# Editing a nanobody against an NTF2 family protein

The target is a nuclear transport factor 2 family protein from Bacteroidales, possibly a single domain of it. The binder is a nanobody whose starting design has no well-defined position on the target. Every structure and binding effect described here is a computational prediction, not a measurement.

Target sequence: MAADYPDKLIIEEVAQSDSAFGLYYLSQEDKRIMMNAMRQVSDTIMKRTHNMERFDPRDNEVMSLIDWQMRMNAEWRSALFSNIPKADFSGWKLHITYRGVTHQGQPFHALRWYFLDKEGWTVIKTMEQPLP

Starting nanobody: QVQLQESGGGLVQAGGSLRLSCAASAANFDFYIMGWYRQAPGKERAAAAAALSGGTTFAADSVKGRFTISRDNAKNTVYLQMNSLKPEDTAVYYCAARDLFRFDERYWGQGTQVTVSS

Backbone model:
Amino acid sequence: MAADYPDKLIIEEVAQSDSAFGLYYLSQEDKRIMMNAMRQVSDTIMKRTHNMERFDPRDNEVMSLIDWQMRMNAEWRSALFSNIPKADFSGWKLHITYRGVTHQGQPFHALRWYFLDKEGWTVIKTMEQPLP
Amino acid sequence: QVQLQESGGGLVQAGGSLRLSCAASAANFDFYIMGWYRQAPGKERAAAAAALSGGTTFAADSVKGRFTISRDNAKNTVYLQMNSLKPEDTAVYYCAARDLFRFDERYWGQGTQVTVSS
């Protein structure tokens, strides 16, 4: 499970920010970024498990990716697959990719989204997506 | 750990301009949101402008069109260009930095006084 303040943090990329129009409105580019990360994780899970034919519940890396992907899907599937209408300008969003280590010592790779207020100062929400 | 040093404040007549500078001591300056706050006498400290780590900038409605923030990541410096100054812009201006991962508190400079006379 990714943490808000991981140990041994290595930030890889900071993407340029964009306008936000309600918390769950996603532009086509937002959807592309989120879906690409989800596809990479799904591909990794399928490779590691031979299309789920060699499932090992003791494989903590795979189990963590599956659990994380399911939680991300549960929160965001409507935004990704439905036409949530564009609301009024609510602030700003940006995303970064980074690597870290859980307090149990397990390495992870993640895409983190920040949703900021209209002045760009207060973080209203963060969301973590796994990366392989 | 970030240390911030403002400069460029002073006394200016209404309609005039000033440029504030803020030098930052930060290893990963690119990963900070940099901003300018101001505190007028008897008022709470309020946001004036921000420069996000990705290069996008914002200004508060009260100063939009008049104040422009910019940043030079090679010099670890952020600037606030203040044009068409009004007496209500009189305040202590503070440089601020926020790490994208450690947002418990912002790092602050000591402030620089801007006084706009009528």

Numbering runs sequentially along each chain, not by an antibody scheme. Each round edits the current lead, initially the starting design, and is compared with it.

## CDR3 and the base of CDR1

Round 1 makes R98→W in CDR3, which is expected to weaken the complex. A flexible, charged side chain becomes a rigid double ring. Neither version settles on the target, so no contact explains the loss, and the edit is dropped.

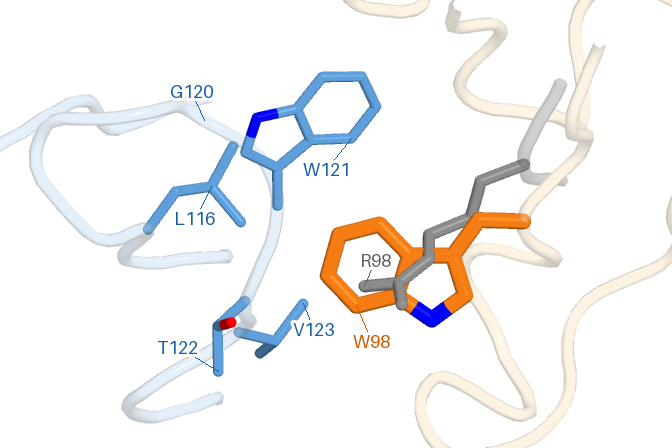
R98→W near target W121, T122 and V123, with the old side chain in gray, the new one in orange and target residues in blue. Dashes in these pictures mark polar contacts in a single prediction; the text goes by what most predictions agree on, which may be fewer bonds.

Round 2 makes F101→Q in CDR3, and the binder is predicted to hold the target about as firmly. With the placement uncertain both before and after, exchanging a ring for a polar amide says little about this position. F101 stays.

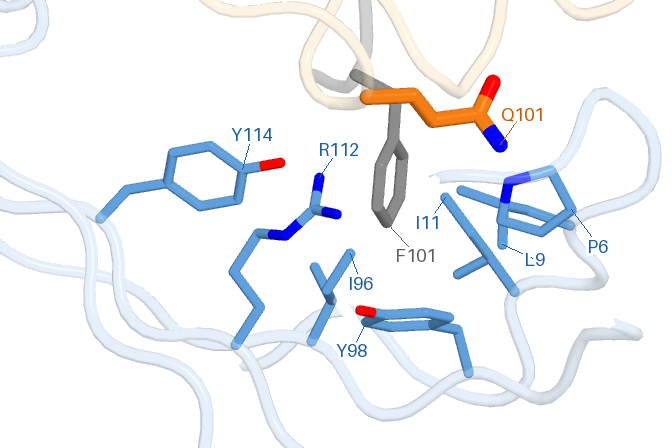
F101→Q with target L9, I11, I96, Y98 and R112.

Round 3 makes G35→S/D104→E, and the modelled complex is less stable. The pair adds a hydroxyl-bearing side chain in CDR1 and lengthens an acid in CDR3. The binder remains unplaced, and the two effects cannot be separated. Neither edit is kept.

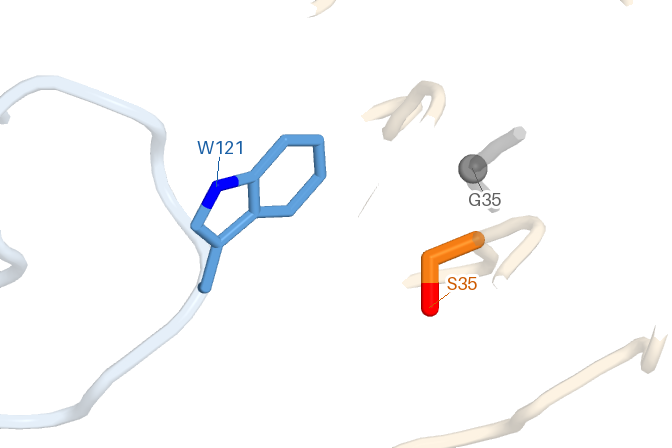
G35→S with target W121.

Round 4 makes G35→A, and the predicted effect on affinity is detrimental. Both variants that replace this glycine fare worse, so there may be little room here, though no reliable contacts confirm it. G35 stays.

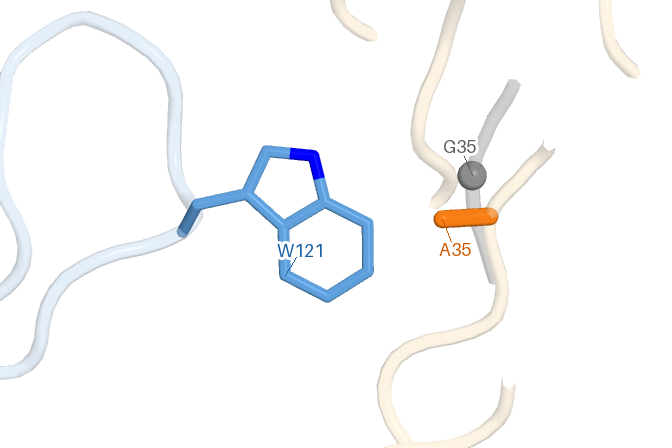
G35→A with target W121.

Round 5 makes L100→V in CDR3, and the computed consequence is weakened binding. Valine is shorter and branches nearer the backbone, which might cost reach or alter the loop. Without a dependable pose the cause is open, and L100 stays.

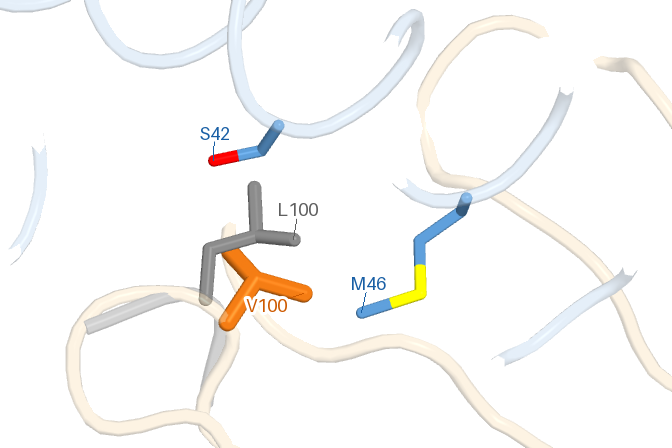
L100→V with target S42 and M46, the old binder laid onto the new pose.

Round 6 makes R106→F in CDR3, and predicted binding is impaired. Phenylalanine gives up arginine's charge and hydrogen-bond donors, but neither design is placed well enough to show whether that matters. The starting design remains the current lead.

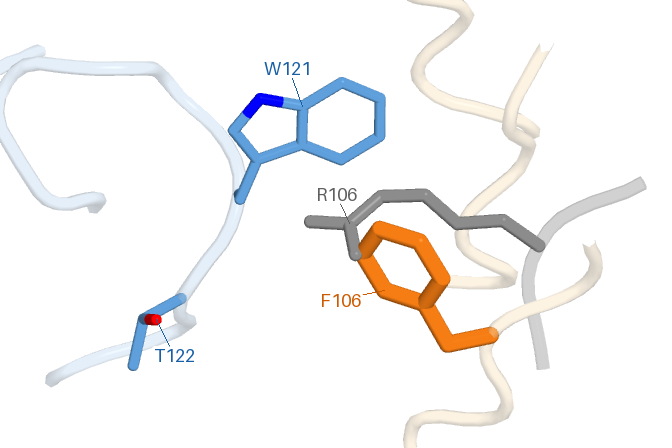
R106→F with target W121 and T122.

## Position 31 and the aromatic and charged loop residues

Round 7 makes F31→V in CDR1, which is expected to strengthen the complex. The binder now takes a defined position, with V31 against I11 on a target strand. A compact aliphatic side chain suits an isoleucine neighbour, and the larger ring may have obstructed this approach. The variant becomes the current lead.

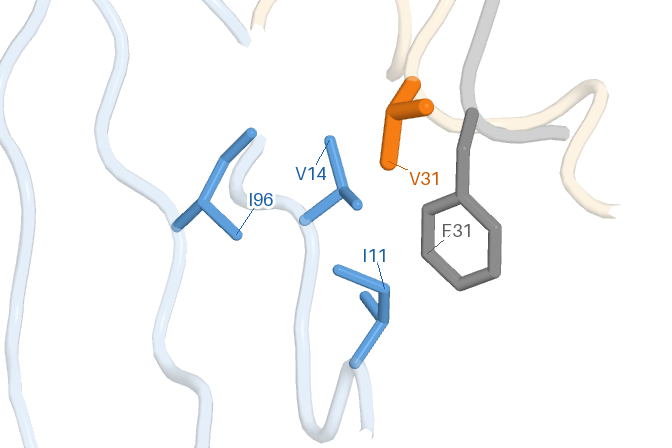
F31→V with target I11, V14 and I96.

Round 8 makes R102→W in CDR3, and the binder is predicted to hold the target far less firmly. R102 lies against target Y5, in a loop near the N-terminus, whereas the tryptophan variant loses its defined position altogether. Arginine's flexible chain and flat, charged tip can fit along a tyrosine ring in a way that a rigid indole perhaps cannot. R102 stays.

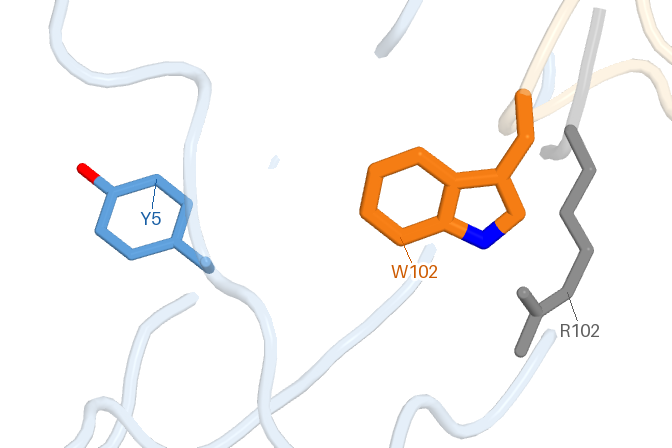
R102→W with target Y5.

Round 9 makes F58→L/F101→H, and the modelled complex is much less stable. In the current lead, F58 of CDR2 touches target W92 and E119, while F101 nestles among target Y5, L9, I11, I96, Y98 and R112. The variant has no reliable placement. A smaller, more polar histidine plausibly suits that mostly hydrophobic pocket poorly, but losing the ring at 58 could also be responsible. Both phenylalanines stay.

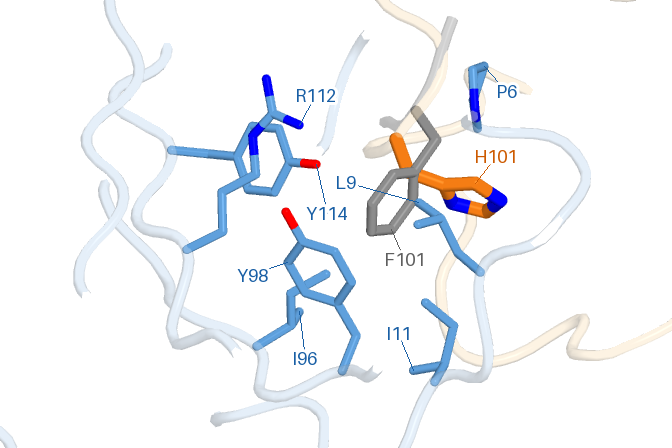
F101→H with target L9, I11, I96, Y98 and R112.

Round 10 makes V31→W, and the predicted effect on affinity is strongly detrimental. The contact with target I11 disappears along with the defined pose. Both phenylalanine and tryptophan at 31 leave the binder unplaced, which suggests that the space fits a small side chain and excludes large rings. V31 stays.

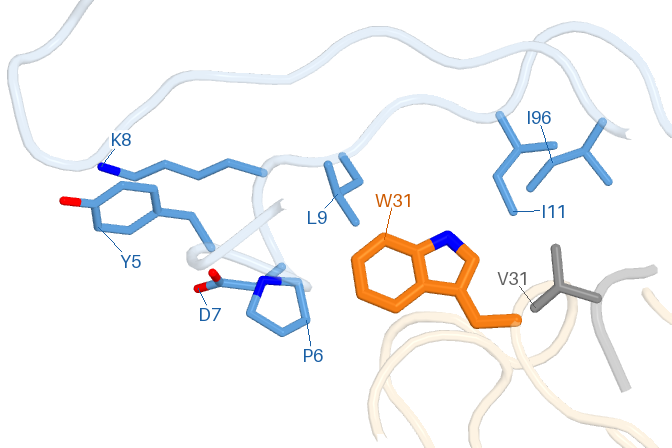
V31→W with target Y5, P6, L9, I11 and I96.

## The base of CDR3 and the CDR2 face

Round 11 makes A96→Y at the base of CDR3, and the computed consequence is weakened binding. A96 rests against target W121, while the much larger tyrosine only grazes it. Binder I33 also loses target W121, and binder F101 loses target Y5. The ring probably displaces the target tryptophan and disturbs the fit further away. A96 stays.

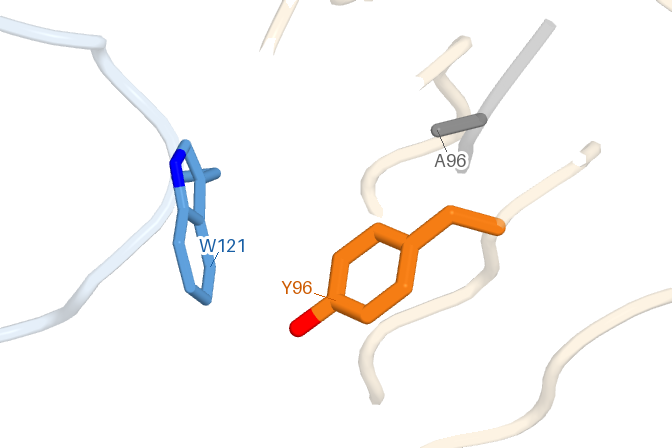
A96→Y with target W121.

Round 12 makes L52→T in CDR2, and predicted binding is greatly impaired. L52 sits against target W92, L116 and G120, but with threonine the binder no longer settles anywhere. A shorter side chain carrying a hydroxyl is likely a poor match for this nonpolar patch. L52 stays.

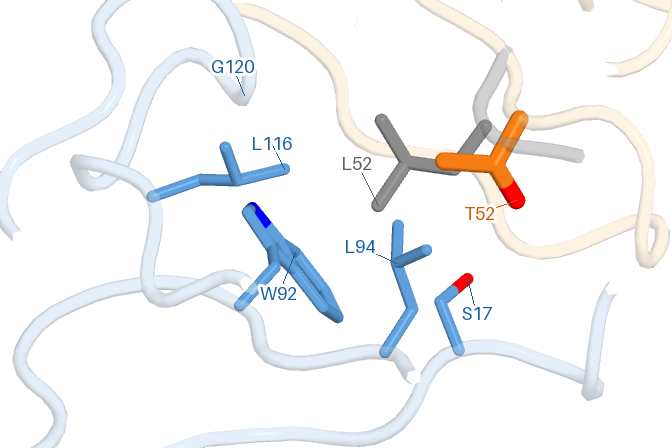
L52→T with target W92, L94, L116 and G120, the variant laid onto the earlier design's pose.

Round 13 makes Y32→L/T56→F, which together are expected to strengthen the complex. Position 32 in CDR1 has no persistent target contact with either residue. In CDR2, T56 touches target S17 and W92 and hydrogen-bonds to the S17 backbone. F56 keeps both neighbours, bonds to S17 through its own backbone, and extends to target L116 and G120, while binder L52 gives up L116.

Wider coverage of the nonpolar patch is a plausible reason for the gain, although an indirect effect of L32 cannot be excluded. Both edits enter the current lead.

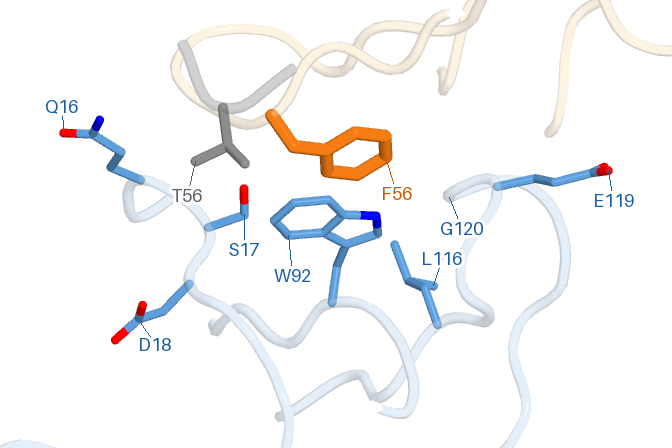
T56→F with target S17, W92, L116 and G120.

## The flanks of CDR3

Round 14 makes R98→M, and the binder is predicted to hold the target more firmly. R98 only brushes target W121, T122 and V123, whereas M98 packs against W121. Binder R106 gains a hydrogen bond to the backbone of that tryptophan, and framework Y37 loses its own hydrogen bond to it.

Methionine is uncharged and flexible, so it can probably mould itself to the indole. Tryptophan at 98 fared worse in round 1, albeit in an unplaced design, which hints that hydrophobicity alone is not enough. M98 joins the current lead.

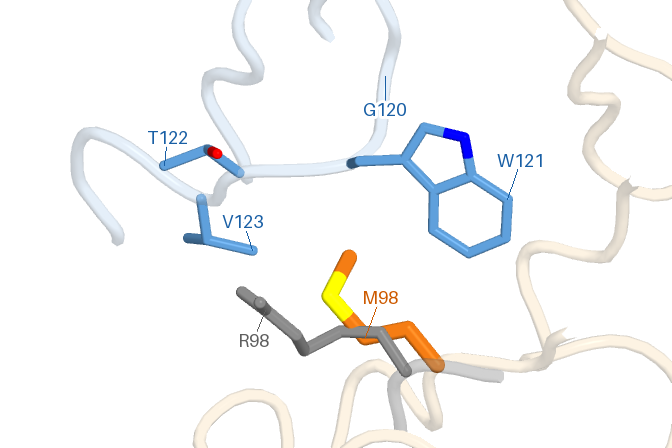
R98→M with target G120, W121, T122 and V123.

Round 15 makes D99→N, and the modelled complex is about as stable as before. D99 skims target Y5, and the neutral asparagine makes no lasting contact. Binder F101 and R102 also lose Y5, so the contacts do not explain the even outcome, though the charge at 99 appears dispensable. D99 stays.

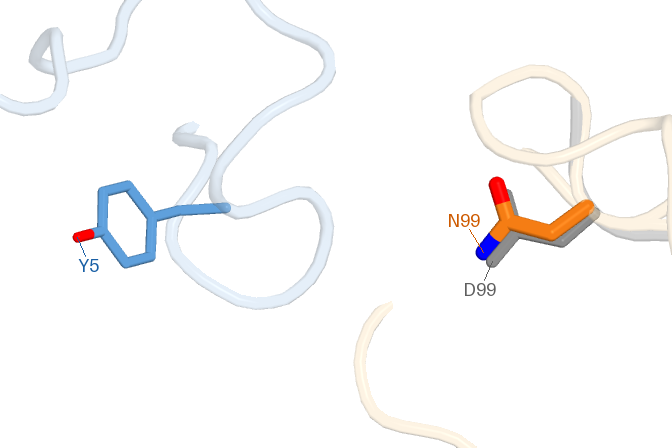
D99→N with target Y5.

Round 16 makes R106→H, and essentially no effect on affinity is expected. Like arginine, histidine lies against target W121 and hydrogen-bonds to its backbone, and binder M98 adds a contact with target V123. A hydrogen-bond donor may matter more here than a full charge. That would fit the loss with phenylalanine in round 6, although that design had no settled pose. R106 stays.

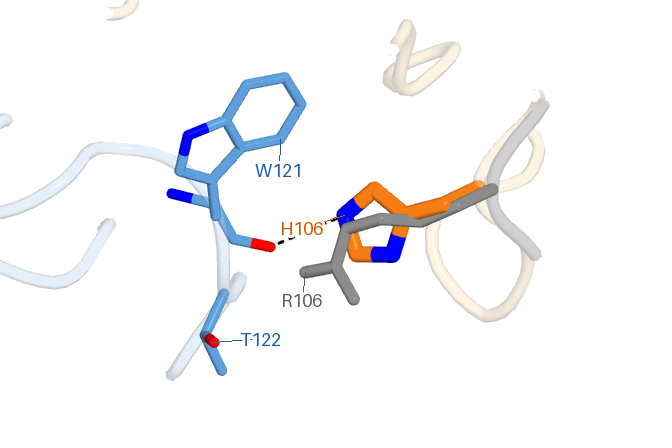
R106→H with target W121 and T122.

## The complete interface

The best design is the lead from round 14, carrying F31→V/Y32→L/T56→F/R98→M. It is predicted to bind far better than the start, and its modelled interface is well defined.

Final nanobody: QVQLQESGGGLVQAGGSLRLSCAASAANFDVLIMGWYRQAPGKERAAAAAALSGGFTFAADSVKGRFTISRDNAKNTVYLQMNSLKPEDTAVYYCAAMDLFRFDERYWGQGTQVTVSS

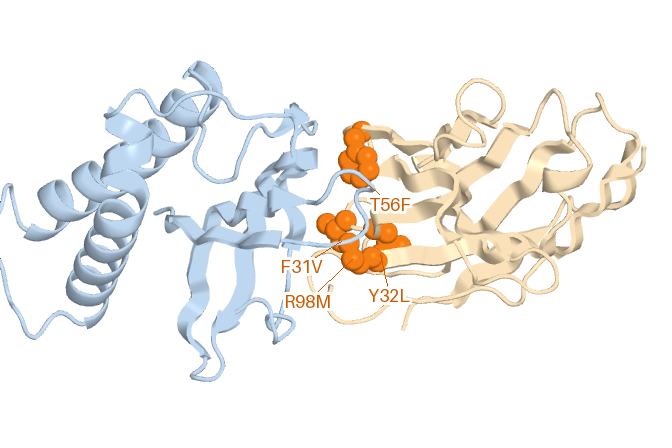
The final complex, with the target in pale blue, the binder in pale orange and the side chains that differ from the start as orange spheres.

## What this target wants

The predictions favor a largely hydrophobic interface over three patches. Around target I11 and I96, they favor a small aliphatic residue at binder position 31, with N28 alongside. Binder F101 fills the neighbouring pocket, though its role is never isolated in a well-placed design, and R102 lies against target Y5. Binder L100 packs against target I96 and Y114 and forms a backbone hydrogen bond to Y114, while F103 reaches target A2, Y114, V123 and T126.

Target W121 is enclosed by binder I33, Y37, A50, A96, M98 and R106. Here the predictions favor a small residue at 96, a flexible nonpolar one at 98, and arginine or histidine at 106.

Around target W92, L94 and L116, they favor substantial nonpolar side chains in CDR2. These are leucine at 52 and, as tested together with L32, phenylalanine at 56, with binder F58 beside target E119.

The predictions argue against large rings at binder positions 31, 96 and 102, a short polar residue at 52, and replacing F58 and F101 together with leucine and histidine. On the weaker evidence of unplaced designs, they also disfavor replacing G35, shortening L100, tryptophan at 98 and phenylalanine at 106.